Our target is the sigma-70 subunit of RNA polymerase from an unclassified Sporosarcina, and the stretch we work with may be only one domain of it. Sigma factors are the subunits that guide bacterial RNA polymerase to its promoters.

The target sequence: MKKRGKIKKGLVSQLKENGTTAQHHMDMVDNYLTMWDMAQALEVDFHNNGVKVMTSTGSKINPSIPEYTKTNNQMLRLLSEMGLKPVRQEPEVDPDEDY

The binder is an antibody Fv, one heavy-chain and one light-chain variable domain. Residues are numbered straight along each chain.

The starting design, heavy chain then light chain: VH: EVQLLESGGGLVQPGGSLRLTCATSGFTFSKYDMSWVRQAPGKGLEWVSSYSAKGNKTYYADSVKGRFTISRDNSKSTLSLHMNSLRAEDSALYFCAKGAKDYPLEGLFLSWGQGTLVTVSS VL: DIQMTQSPSTLSASVGDRVTITCRASQSVVLKLAWYQQKPGKAPKLLIYTADFLYSGVPSRFSGSGSGTEFTLTISSLQPDDFATYYCQHYLYYPATFGQGTKVEIK

Folding the sequences together gives this model.
């Protein structure tokens, strides 16, 4: 329920404030969260494996970086289509990894 | 209350060595990324080095790579920067900074110490 | 590496003025952009992270906007406490680089 749950709750709360809680808006929130899961996995990858990866012909940019950027752009477009804003994350009170 | 207190700065000759220490309190040190950021007199901020909490990874600016070593002691809640082969361009106020816990906010500097001055002069 | 460029380098303003500072990244940093305030002889303080989220304790007259490569910091009504130097900084990946700073001076 930690980060992912807080994001879902925040987006649903915004939908309620806007009066737009039909099933298709709820499906869009689920789609957003699926893309959020993908973005998290990509960010883990380039943090663990580096910004550049070595190949037999030299170093190249980690493909997870452009894919992360693309995924985030799609997430922002989806928020805009729903009339929503990104959910605020507090830097010091996010214990997902701690529990 | 988060507290960061740097020490170990001083005057040193080119080619010399110095060890900076940052004593911390008020947070669970082992859970947070820790960083050194420097500021030359009258200049802007320059990131120097970071030590991640998760994965125990260290990162260095190209300008210091191979010369500086960052370390952390979770049992004493201290961060250190061992500086070798010092050059005039390393002269700066060195800040210790507390970062975030994980990669959505990795590289962000949440709280800063007052800094310790390093002067490299012949 | 990602270079951060701020404009203007120096800005003169009076108390009550609306102040806008611009930051440009050489590559997209998505929303991973922070703003810091620094007064002479003091450590920097975090103002804004994720482009537009105010850090705890920061007055609401500060706001941020932008995404990708173009970002702004706005002070809606400048106060005496706001005369300082402001830095943008990306944190998409290391090296985490800062803009060169914008000094806001009293007119």
């Amino acid at each position: 329920m930690k980060k992912r749950g807080k994001i879902k709750k925040g987006l649903v709360s915004q939908l309620k404030e806007n009066g737009t809680t039909a099933q298709h808006h709820m499906d869009m929130v689920d789609n957003y969260l699926t893309m959020w899961d993908m973005a998290q996995a990509l960010e883990v990858d380039f943090h663990n494996n580096g910004v550049k990866v070595m190949t037999s012909t030299g170093s190249k940019i980690n493909p997870s970086i452009p894919e992360y950027t693309k995924t985030n752009n799609q997430m922002l477009r989806l928020l805009s289509e729903m009339g929503l804003k990104p959910v605020r994350q507090e830097p010091e009170v996010d214990p997902d990894e701690d529990y | 209350e988060v507290q960061l207190l740097e020490s170990g700065g001083g005057l040193v000759q080119p080619g010399g060595s110095l060890r900076l220490t940052c004593a911390t309190s008020g947070f669970t040190f082992s859970k947070y990324d820790m960083s050194w950021v420097r500021q030359a007199p009258g200049k802007g901020l320059e990131w120097v080095s970071s030590y991640s909490a998760k994965g125990n990874k260290t990162y260095y600016a190209d300008s210091v790579k191979g010369r500086f070593t960052i370390s952390r002691d979770n049992s004493k809640s201290t961060l250190s920067l061992h500086m070798n082969s010092l050059r005039a361009e390393d002269s700066a106020l060195y800040f210790c900074a507390k970062g975030a816990k994980d990669y959505p906010l990795e590289g962000l500097f949440l709280s800063w110490g007052q800094g310790t001055l390093v002067t490299v002069s012949s | 590496d990602i270079q951060m460029t701020q404009s203007p380098s120096t800005l003169s303003a009076s108390v009550g003025d609306r102040v806008t500072i611009t930051c440009r990244a050489s590559q997209s940093v998505v929303l991973k952009l922070a703003w810091y305030q620094q007064k002479p002889g003091k450590a920097p303080k975090l103002l804004i992270y994720t482009a537009d989220f105010l850090y705890s304790g920061v007055p609401s007259r500060f706001s941020g906007s932008g995404s990708g490569t173009e970002f702004t910091l706005t002070i809606s009504s400048l106060q005496p406490d706001d005369f300082a130097t402001y830095y943008c900084q990306h944190y998409l990946y290391y090296p985490a680089t800062f803009g060169q700073g914008t000094k806001v001076e009293i007119k």

Every structure and every binding outcome here is computed from modelled complexes of the two partners; nothing has been measured.

Let's look at how this starting design is modelled to sit. It meets two surfaces: a helical face running from Glu43 to Leu76, and a loop from Pro86 to Asp98. Heavy-chain Tyr103 lies against the target's Glu43, Val44 and His47, while heavy-chain Glu106 hydrogen-bonds to His47. Heavy-chain Leu105 and Leu110 rest on Pro91 in the loop, and heavy-chain Lys98 pairs with Glu92. On the light chain, Val30, Leu31, Leu92 and Tyr93 cover the helices, and Tyr49, Phe53, Leu54 and Tyr55 hold the loop.

Each round starts from the running best, which for now is this design. Each heading gives you the mutations, so pause there and make your guess.

### Round 1: heavy-chain K31Y and Y103H

Our calculations indicate that K31Y and Y103H, made together, disfavor complex formation with the target. Lys31 has no steady partner beforehand, whereas Tyr103 covers the target's Glu43, Val44 and His47. Neither replacement settles into a position the model trusts. Histidine is smaller and more polar than tyrosine, so it may cover Val44 less well, but the pair can't be separated. The starting design remains the running best.

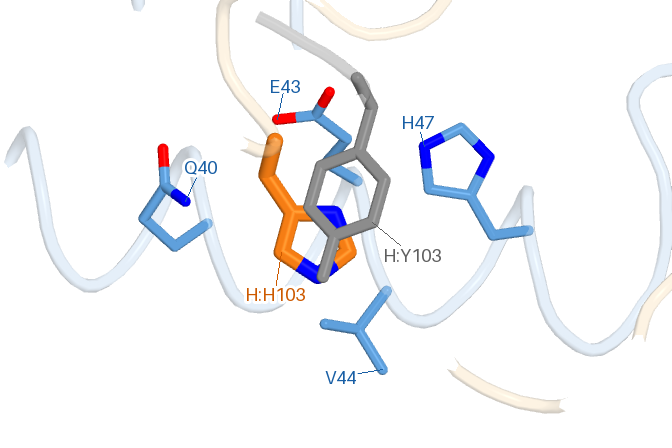
Heavy-chain Y103H beside the target's Gln40, Glu43, Val44 and His47, with the old side chain in gray, the new one in orange and the target's residues in blue. Only one of the repeated predictions is pictured each time, with dashes for its possible hydrogen bonds; the discussion ignores those that don't recur across predictions.

### Round 2: heavy-chain K98H and L110W

It is K98H with L110W that is being evaluated, and the resulting binder is predicted to be a looser binder of the target than the running best. Before the change, Lys98 makes a salt bridge with the target's Glu92, and Leu110 rests on Pro91. Afterward, neither new side chain has a dependable placement. Tryptophan is much larger than leucine and may not fit against Pro91, though the lost lysine charge could matter just as much. The running best is unchanged.

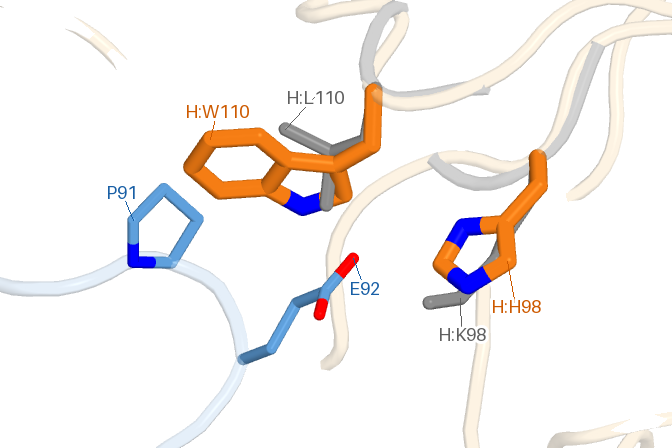
Heavy-chain L110W and K98H, laid onto the earlier design's pose, near the target's Pro91 and Glu92.

### Round 3: heavy-chain Y103L

The Y103L change seems to help, and the predicted gain is large. We are back at the spot facing Glu43, Val44 and His47 of the target, this time with a single mutation. Leu103 keeps all three contacts, and its backbone adds a hydrogen bond to the target's Lys3. Next door, heavy-chain Pro104 now touches Gln89. A plausible reading is that a compact, greasy side chain suits the patch around Val44. Y103L is carried forward into the new running best.

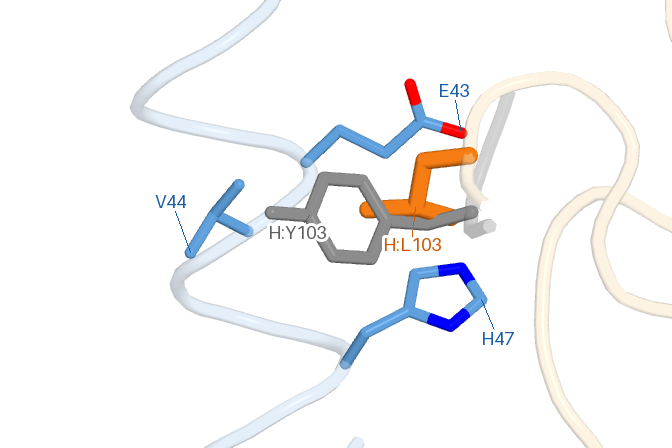
Heavy-chain Y103L against the target's Glu43, Val44 and His47.

### Round 4: heavy-chain E106P

Assuming the binder acquires E106P, the complex with the target is predicted to be far less stable. Glu106 hydrogen-bonds to the target's His47 and lies against it. Proline has no polar side chain to replace that bond, and the model can't place it with confidence. Proline also stiffens the backbone, which may upset the neighboring loop residues. We keep the running best as it is.

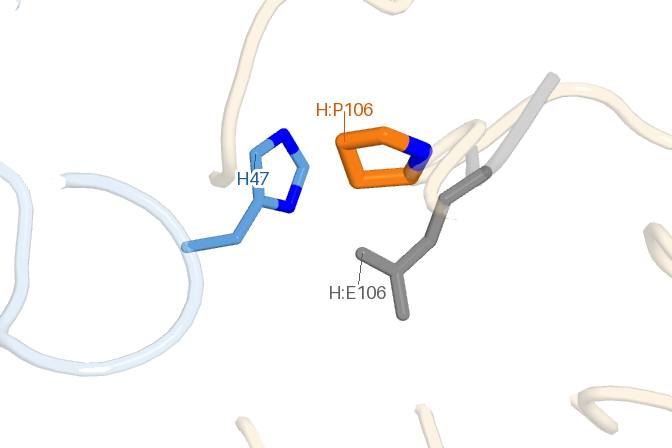
Heavy-chain E106P, laid onto the earlier design's pose, near the target's His47.

### Round 5: heavy-chain L110S and light-chain L54G

Following L110S in the heavy chain and L54G in the light chain, the target is predicted to be bound much worse than by the running best. Heavy-chain Leu110 sits on the target's Pro91, and light-chain Leu54 uses its backbone to hydrogen-bond to Arg88. Both contacts drop out of the confident picture. Serine is small and polar, so it likely offers Pro91 little to lean on. How much of the loss belongs to glycine, we can't say. Neither mutation is kept.

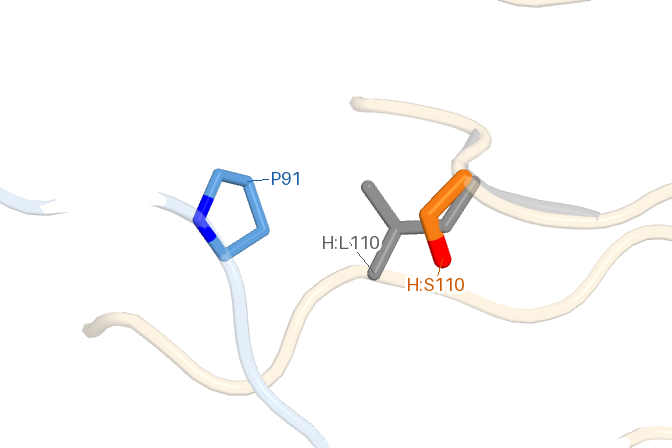
Heavy-chain L110S beside the target's Pro91.

### Round 6: heavy-chain T28K and light-chain Y93N

Evaluated: T28K in the heavy chain with Y93N in the light chain. This binder is predicted to bind far more weakly than the running best. Heavy-chain Thr28 has no steady contact to lose. Light-chain Tyr93, by contrast, covers the target's Phe46, Val51 and Ile65, a distinctly greasy patch. Asparagine is smaller and polar, a poor match for that surface, and this probably contributes. The lysine was changed at the same time, so the blame stays shared, and the running best stands.

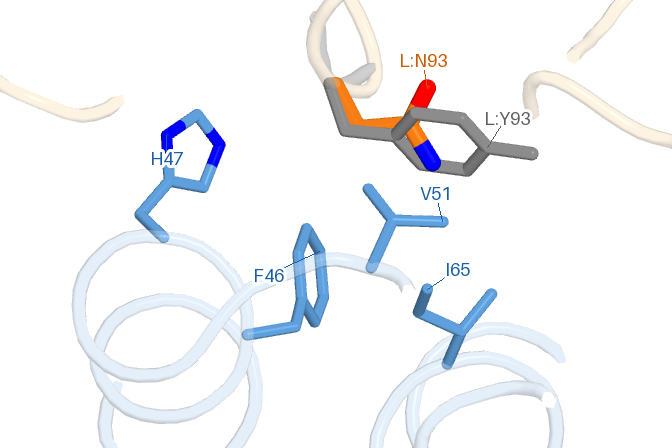
Light-chain Y93N, laid onto the earlier design's pose, near the target's Phe46, His47, Val51 and Ile65.

### Round 7: heavy-chain T58I and A100P

Our calculations indicate that T58I with A100P is neutral toward complex formation with the target. Residue 58 has no steady contact before or after. At position 100, alanine touches nothing steadily, and proline only grazes the target's Pro91. Interestingly, heavy-chain Glu106 loses its hydrogen bond to His47 here, with no clear predicted cost. The pair is not adopted.

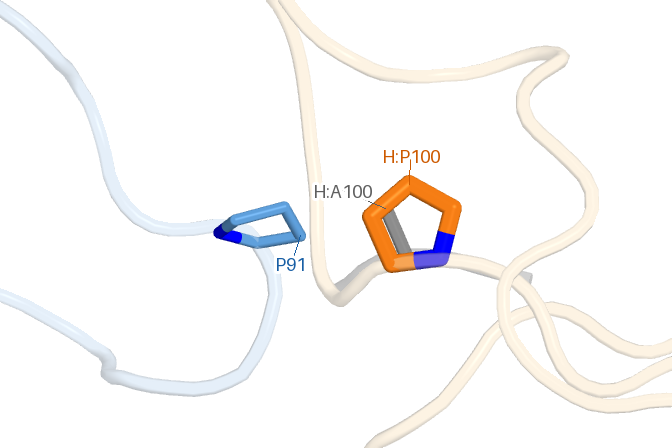
Heavy-chain A100P near the target's Pro91.

### Round 8: heavy-chain Y32F and T58I

It is Y32F with T58I that is being evaluated, and the resulting binder is predicted to be a tighter binder of the target than the running best. Tyr32 only skims the target's Glu92, while Phe32 lies firmly against it. Ile58 still touches nothing steadily. Around them, heavy-chain Lys54 pairs with Asp94, Lys101 covers Glu92, and Asp102 pairs with Lys3; light-chain Tyr49 gives up a hydrogen bond to Arg88. Phenylalanine lacks tyrosine's polar hydroxyl, which may make it easier to bury here. Still, the two mutations arrive together, and together they join the running best.

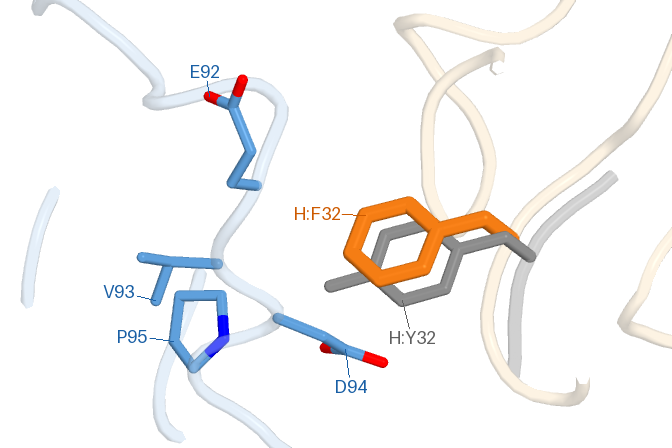
Heavy-chain Y32F near the target's Glu92, Val93, Asp94 and Pro95.

### Round 9: light-chain S28T

The S28T change seems to hurt, and the predicted loss is large. That may surprise you, because the local contact improves: Ser28 hardly reaches the target's Thr69, and Thr28 rests on it. The losses are on the other chain. Heavy-chain Lys54 no longer pairs with Asp94, Lys101 leaves Glu92, and the backbone of Leu103 drops its hydrogen bond to Lys3. The contacts don't explain how one extra methyl group could cause all that. The running best is unchanged.

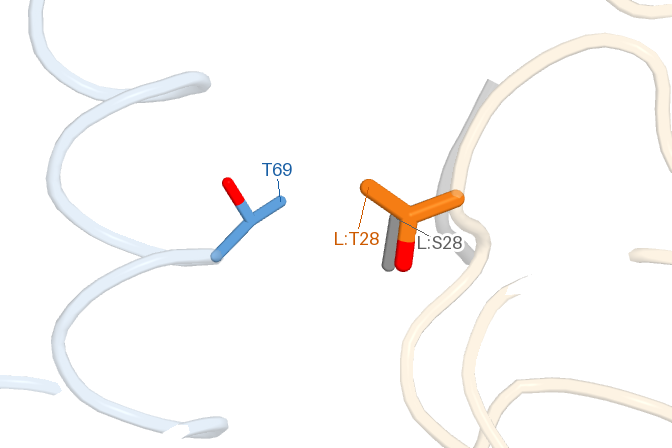
Light-chain S28T beside the target's Thr69.

### Round 10: light-chain V30F and Y55R

Assuming the binder acquires V30F and Y55R, the complex with the target is predicted to be far less stable. Val30 nestles against Tyr68, Thr69 and Asn72 on the target's helices. Tyr55 covers Pro91 and Glu92 and hydrogen-bonds to Glu92. The model places neither replacement reliably. Arginine could in principle attract Glu92, but it gives up the aromatic ring beside Pro91, which may be the poorer bargain. We can't divide the loss between the two, and neither goes forward.

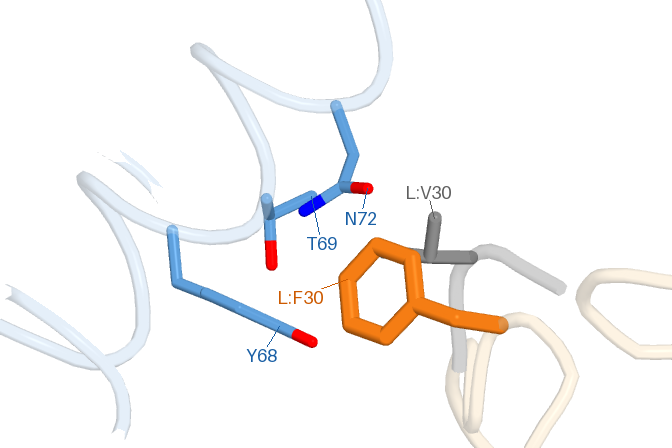
Light-chain V30F near the target's Tyr68, Thr69 and Asn72.

### Round 11: heavy-chain L105Y

Following L105Y, the target is predicted to be bound about as well as by the running best. Leu105 lies on the target's Gln89 and Pro91. Tyr105 does the same and adds a side-chain hydrogen bond to the backbone of Gln89. Elsewhere, heavy-chain Lys57 and Glu106 gain contacts with His47, but Asp102 loses its salt bridge with Lys3, and heavy-chain Pro104 and light-chain Tyr55 each lose a packing contact. Gains and losses may simply offset one another. Leu105 stays.

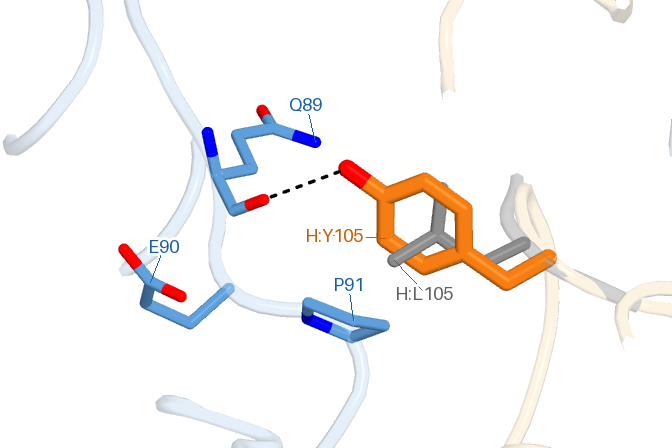
Heavy-chain L105Y against the target's Gln89, Glu90 and Pro91.

### Round 12: light-chain L54W

Evaluated: L54W in the light chain. This binder is predicted to bind far more weakly than the running best. Leu54 matters here through its backbone, which hydrogen-bonds to the target's Arg88. A side-chain swap needn't break such a bond, yet the model no longer places the residue confidently. Tryptophan is far bulkier, and that bulk may keep the loop from sitting as it did. This time the mutation stands alone, so the loss is its own. Leu54 stays.

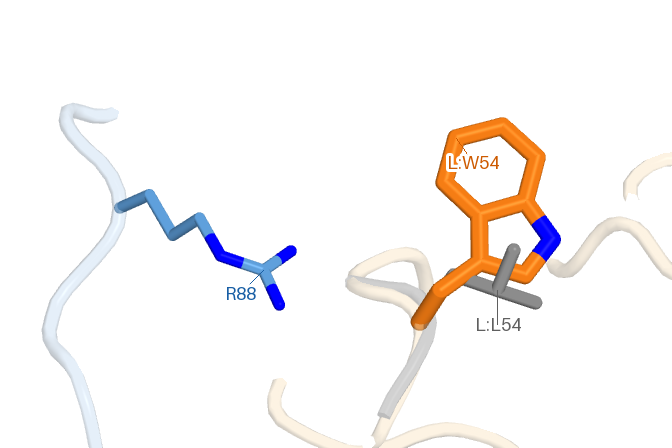
Light-chain L54W, laid onto the earlier design's pose, near the target's Arg88.

### Round 13: heavy-chain A100I and light-chain Y49M

Our calculations indicate that A100I in the heavy chain with Y49M in the light chain strongly disfavors complex formation with the target. Heavy-chain Ala100 only grazes Pro91. Light-chain Tyr49 does more: it covers Pro91, and its side chain hydrogen-bonds to the backbone of Gln89. Methionine can't make that hydroxyl hydrogen bond, a likely part of the loss, though the bulkier isoleucine may contribute too. The running best stays put.

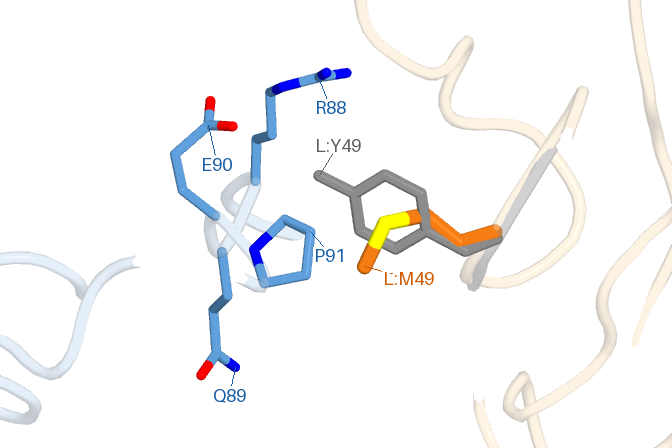
Light-chain Y49M, laid onto the earlier design's pose, near the target's Arg88, Gln89, Glu90 and Pro91.

### Round 14: heavy-chain E106L and light-chain V29I

It is E106L in the heavy chain with V29I in the light chain that is being evaluated, and the resulting binder is predicted to be a tighter binder of the target than the running best. Glu106 gives up its hydrogen bond to His47, and Leu106 merely brushes that residue. Light-chain residue 29 has no steady contact either way. The gains are elsewhere in the heavy chain: Lys57 covers Asn48, Tyr59 hydrogen-bonds to the backbone of His47, and Ala100 now rests on Pro91. Why these mutations would bring that about, the contacts don't say. Both are carried forward.

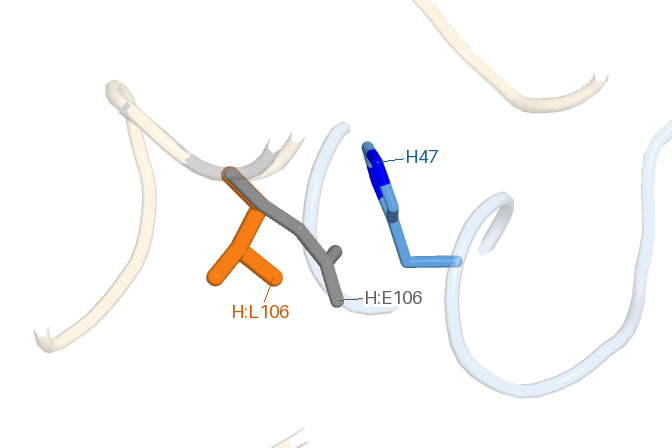
Heavy-chain E106L near the target's His47.

### Round 15: heavy-chain F32M and light-chain Y93P

The pairing of F32M in the heavy chain with Y93P in the light chain seems to hurt, with a large predicted loss. Heavy-chain Phe32 lies on the target's Glu92; light-chain Tyr93 covers Phe46, Val51 and Ile65. Neither replacement finds a trustworthy position. Both mutations remove an aromatic ring from the interface, which probably costs contact area, but we can't tell which ring matters more. Both originals stay.

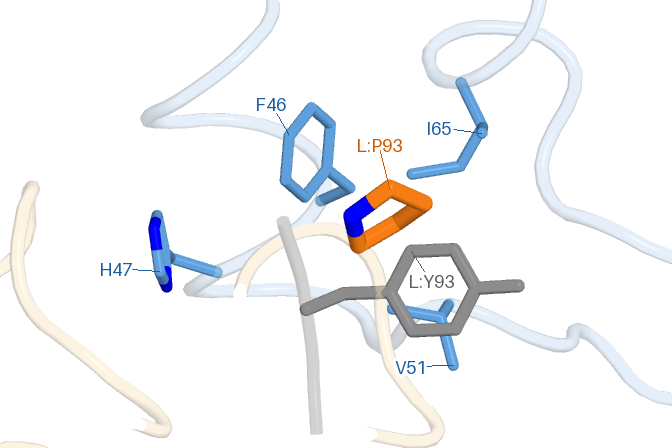
Light-chain Y93P near the target's Phe46, His47, Val51 and Ile65.

### Round 16: light-chain S28T

Assuming the binder acquires S28T, now on the updated running best, the complex with the target is predicted to be about as stable as before. Once more, Thr28 rests on the target's Thr69 where Ser28 only grazes it. The one listed loss is a salt bridge between heavy-chain Lys31 and Glu97. In round 9 the same mutation came with several losses in the heavy chain. The background has since changed, but the contacts don't show why that should matter. Ser28 is retained.

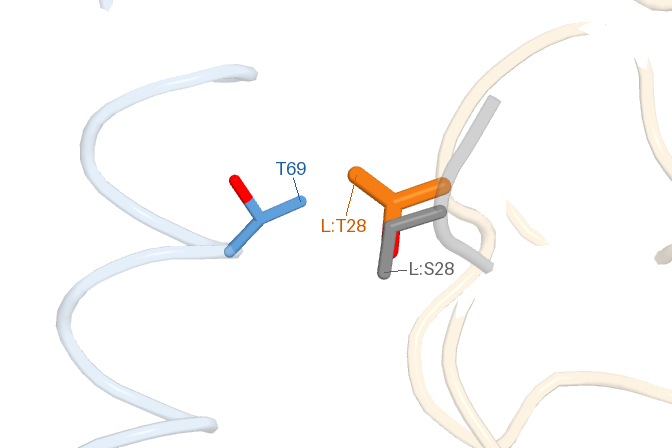
Light-chain S28T beside the target's Thr69, in the updated background.

### Round 17: heavy-chain L110M

Following L110M, the target is predicted to be bound worse than by the running best. Met110 still lies on the target's Pro91 and Glu92, just as Leu110 does. What slips is around it: heavy-chain Ala100 leaves Pro91, light-chain Leu31 leaves Leu76, and light-chain Tyr55 no longer covers Glu92. Methionine is greasy too, but longer and more flexible, so it may support its surroundings less firmly. Leu110 remains.

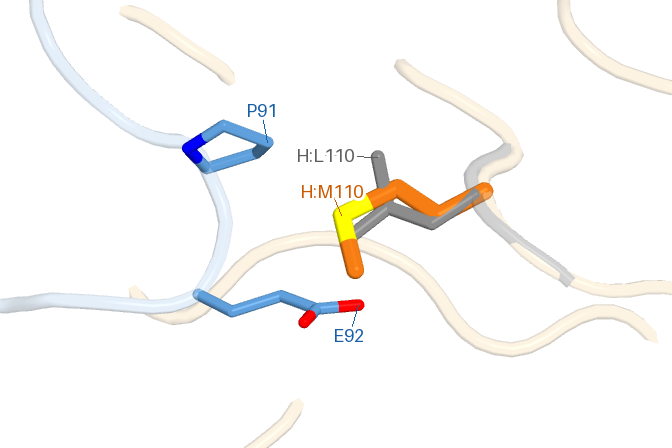
Heavy-chain L110M against the target's Pro91 and Glu92.

### Round 18: heavy-chain L103N and P104K

Evaluated: L103N with P104K in the heavy chain. This binder is predicted to bind far more weakly than the running best. Leu103 covers Glu43, Val44 and His47; Asn103 keeps only a backbone hydrogen bond, now to His47. Lys104 trades Gln89 for Gln40 and Glu43. The whole pose shifts, and heavy-chain Phe32, Lys54 and Ala100 lose their loop contacts, despite a few new ones elsewhere. Polar asparagine is probably a poor stand-in for leucine beside Val44, though the lysine shares the blame. The running best stands.

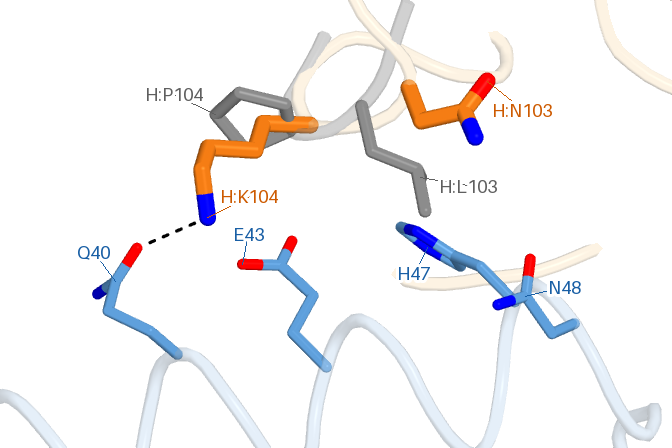
Heavy-chain L103N and P104K near the target's Gln40, Glu43, His47 and Asn48, with the old binder laid onto the new pose.

### Where we end up

The overall best is the design from round 14, carrying Y32F, T58I, Y103L and E106L in the heavy chain and V29I in the light chain. It is predicted to bind far better than the starting design.

The final design, heavy chain then light chain: VH: EVQLLESGGGLVQPGGSLRLTCATSGFTFSKFDMSWVRQAPGKGLEWVSSYSAKGNKIYYADSVKGRFTISRDNSKSTLSLHMNSLRAEDSALYFCAKGAKDLPLLGLFLSWGQGTLVTVSS VL: DIQMTQSPSTLSASVGDRVTITCRASQSIVLKLAWYQQKPGKAPKLLIYTADFLYSGVPSRFSGSGSGTEFTLTISSLQPDDFATYYCQHYLYYPATFGQGTKVEIK

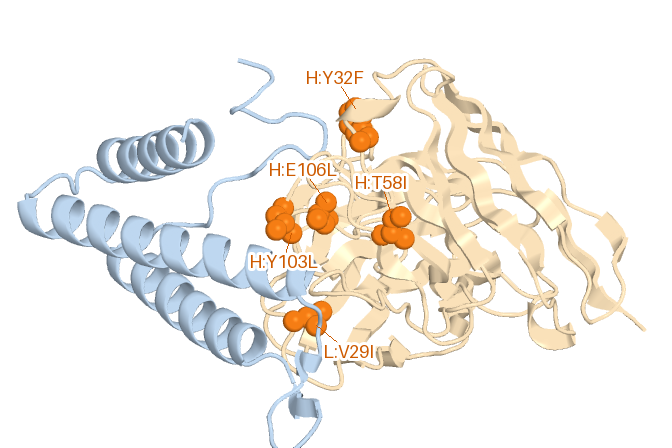
The whole final complex, with the target in pale blue, the binder in pale orange and the side chains that differ from the start as orange spheres.

### What this target wants from a binder

The predictions favor a binder that grips the helical face and the loop together. Against Glu43, Val44 and His47, heavy-chain position 103 wants a compact, greasy side chain. Leucine clearly beats tyrosine there, while histidine and asparagine appear only in losing pairs.

At Pro91, keep leucine at heavy-chain 110: methionine alone loses, and tryptophan and serine lose in company. Position 105 is more tolerant, taking leucine or tyrosine.

On the light chain, keep Leu54, whose backbone holds Arg88; tryptophan alone is very costly. Tyr93 over Phe46, Val51 and Ile65 looks worth keeping, as do Tyr49 and Tyr55 at the loop, though their replacements were only tried in pairs.

The loop is acidic, so positive charge suits it: in the final model, heavy-chain Lys31 and Lys54 pair with Glu97 and Asp94. An aromatic ring at heavy-chain 32 also seems to fit beside Glu92.

Avoid proline at heavy-chain 106. The glutamate there looks dispensable, since leucine comes in with a winning pair. And treat light-chain S28T as a caution: a mutation's predicted effect can depend on the background it lands in.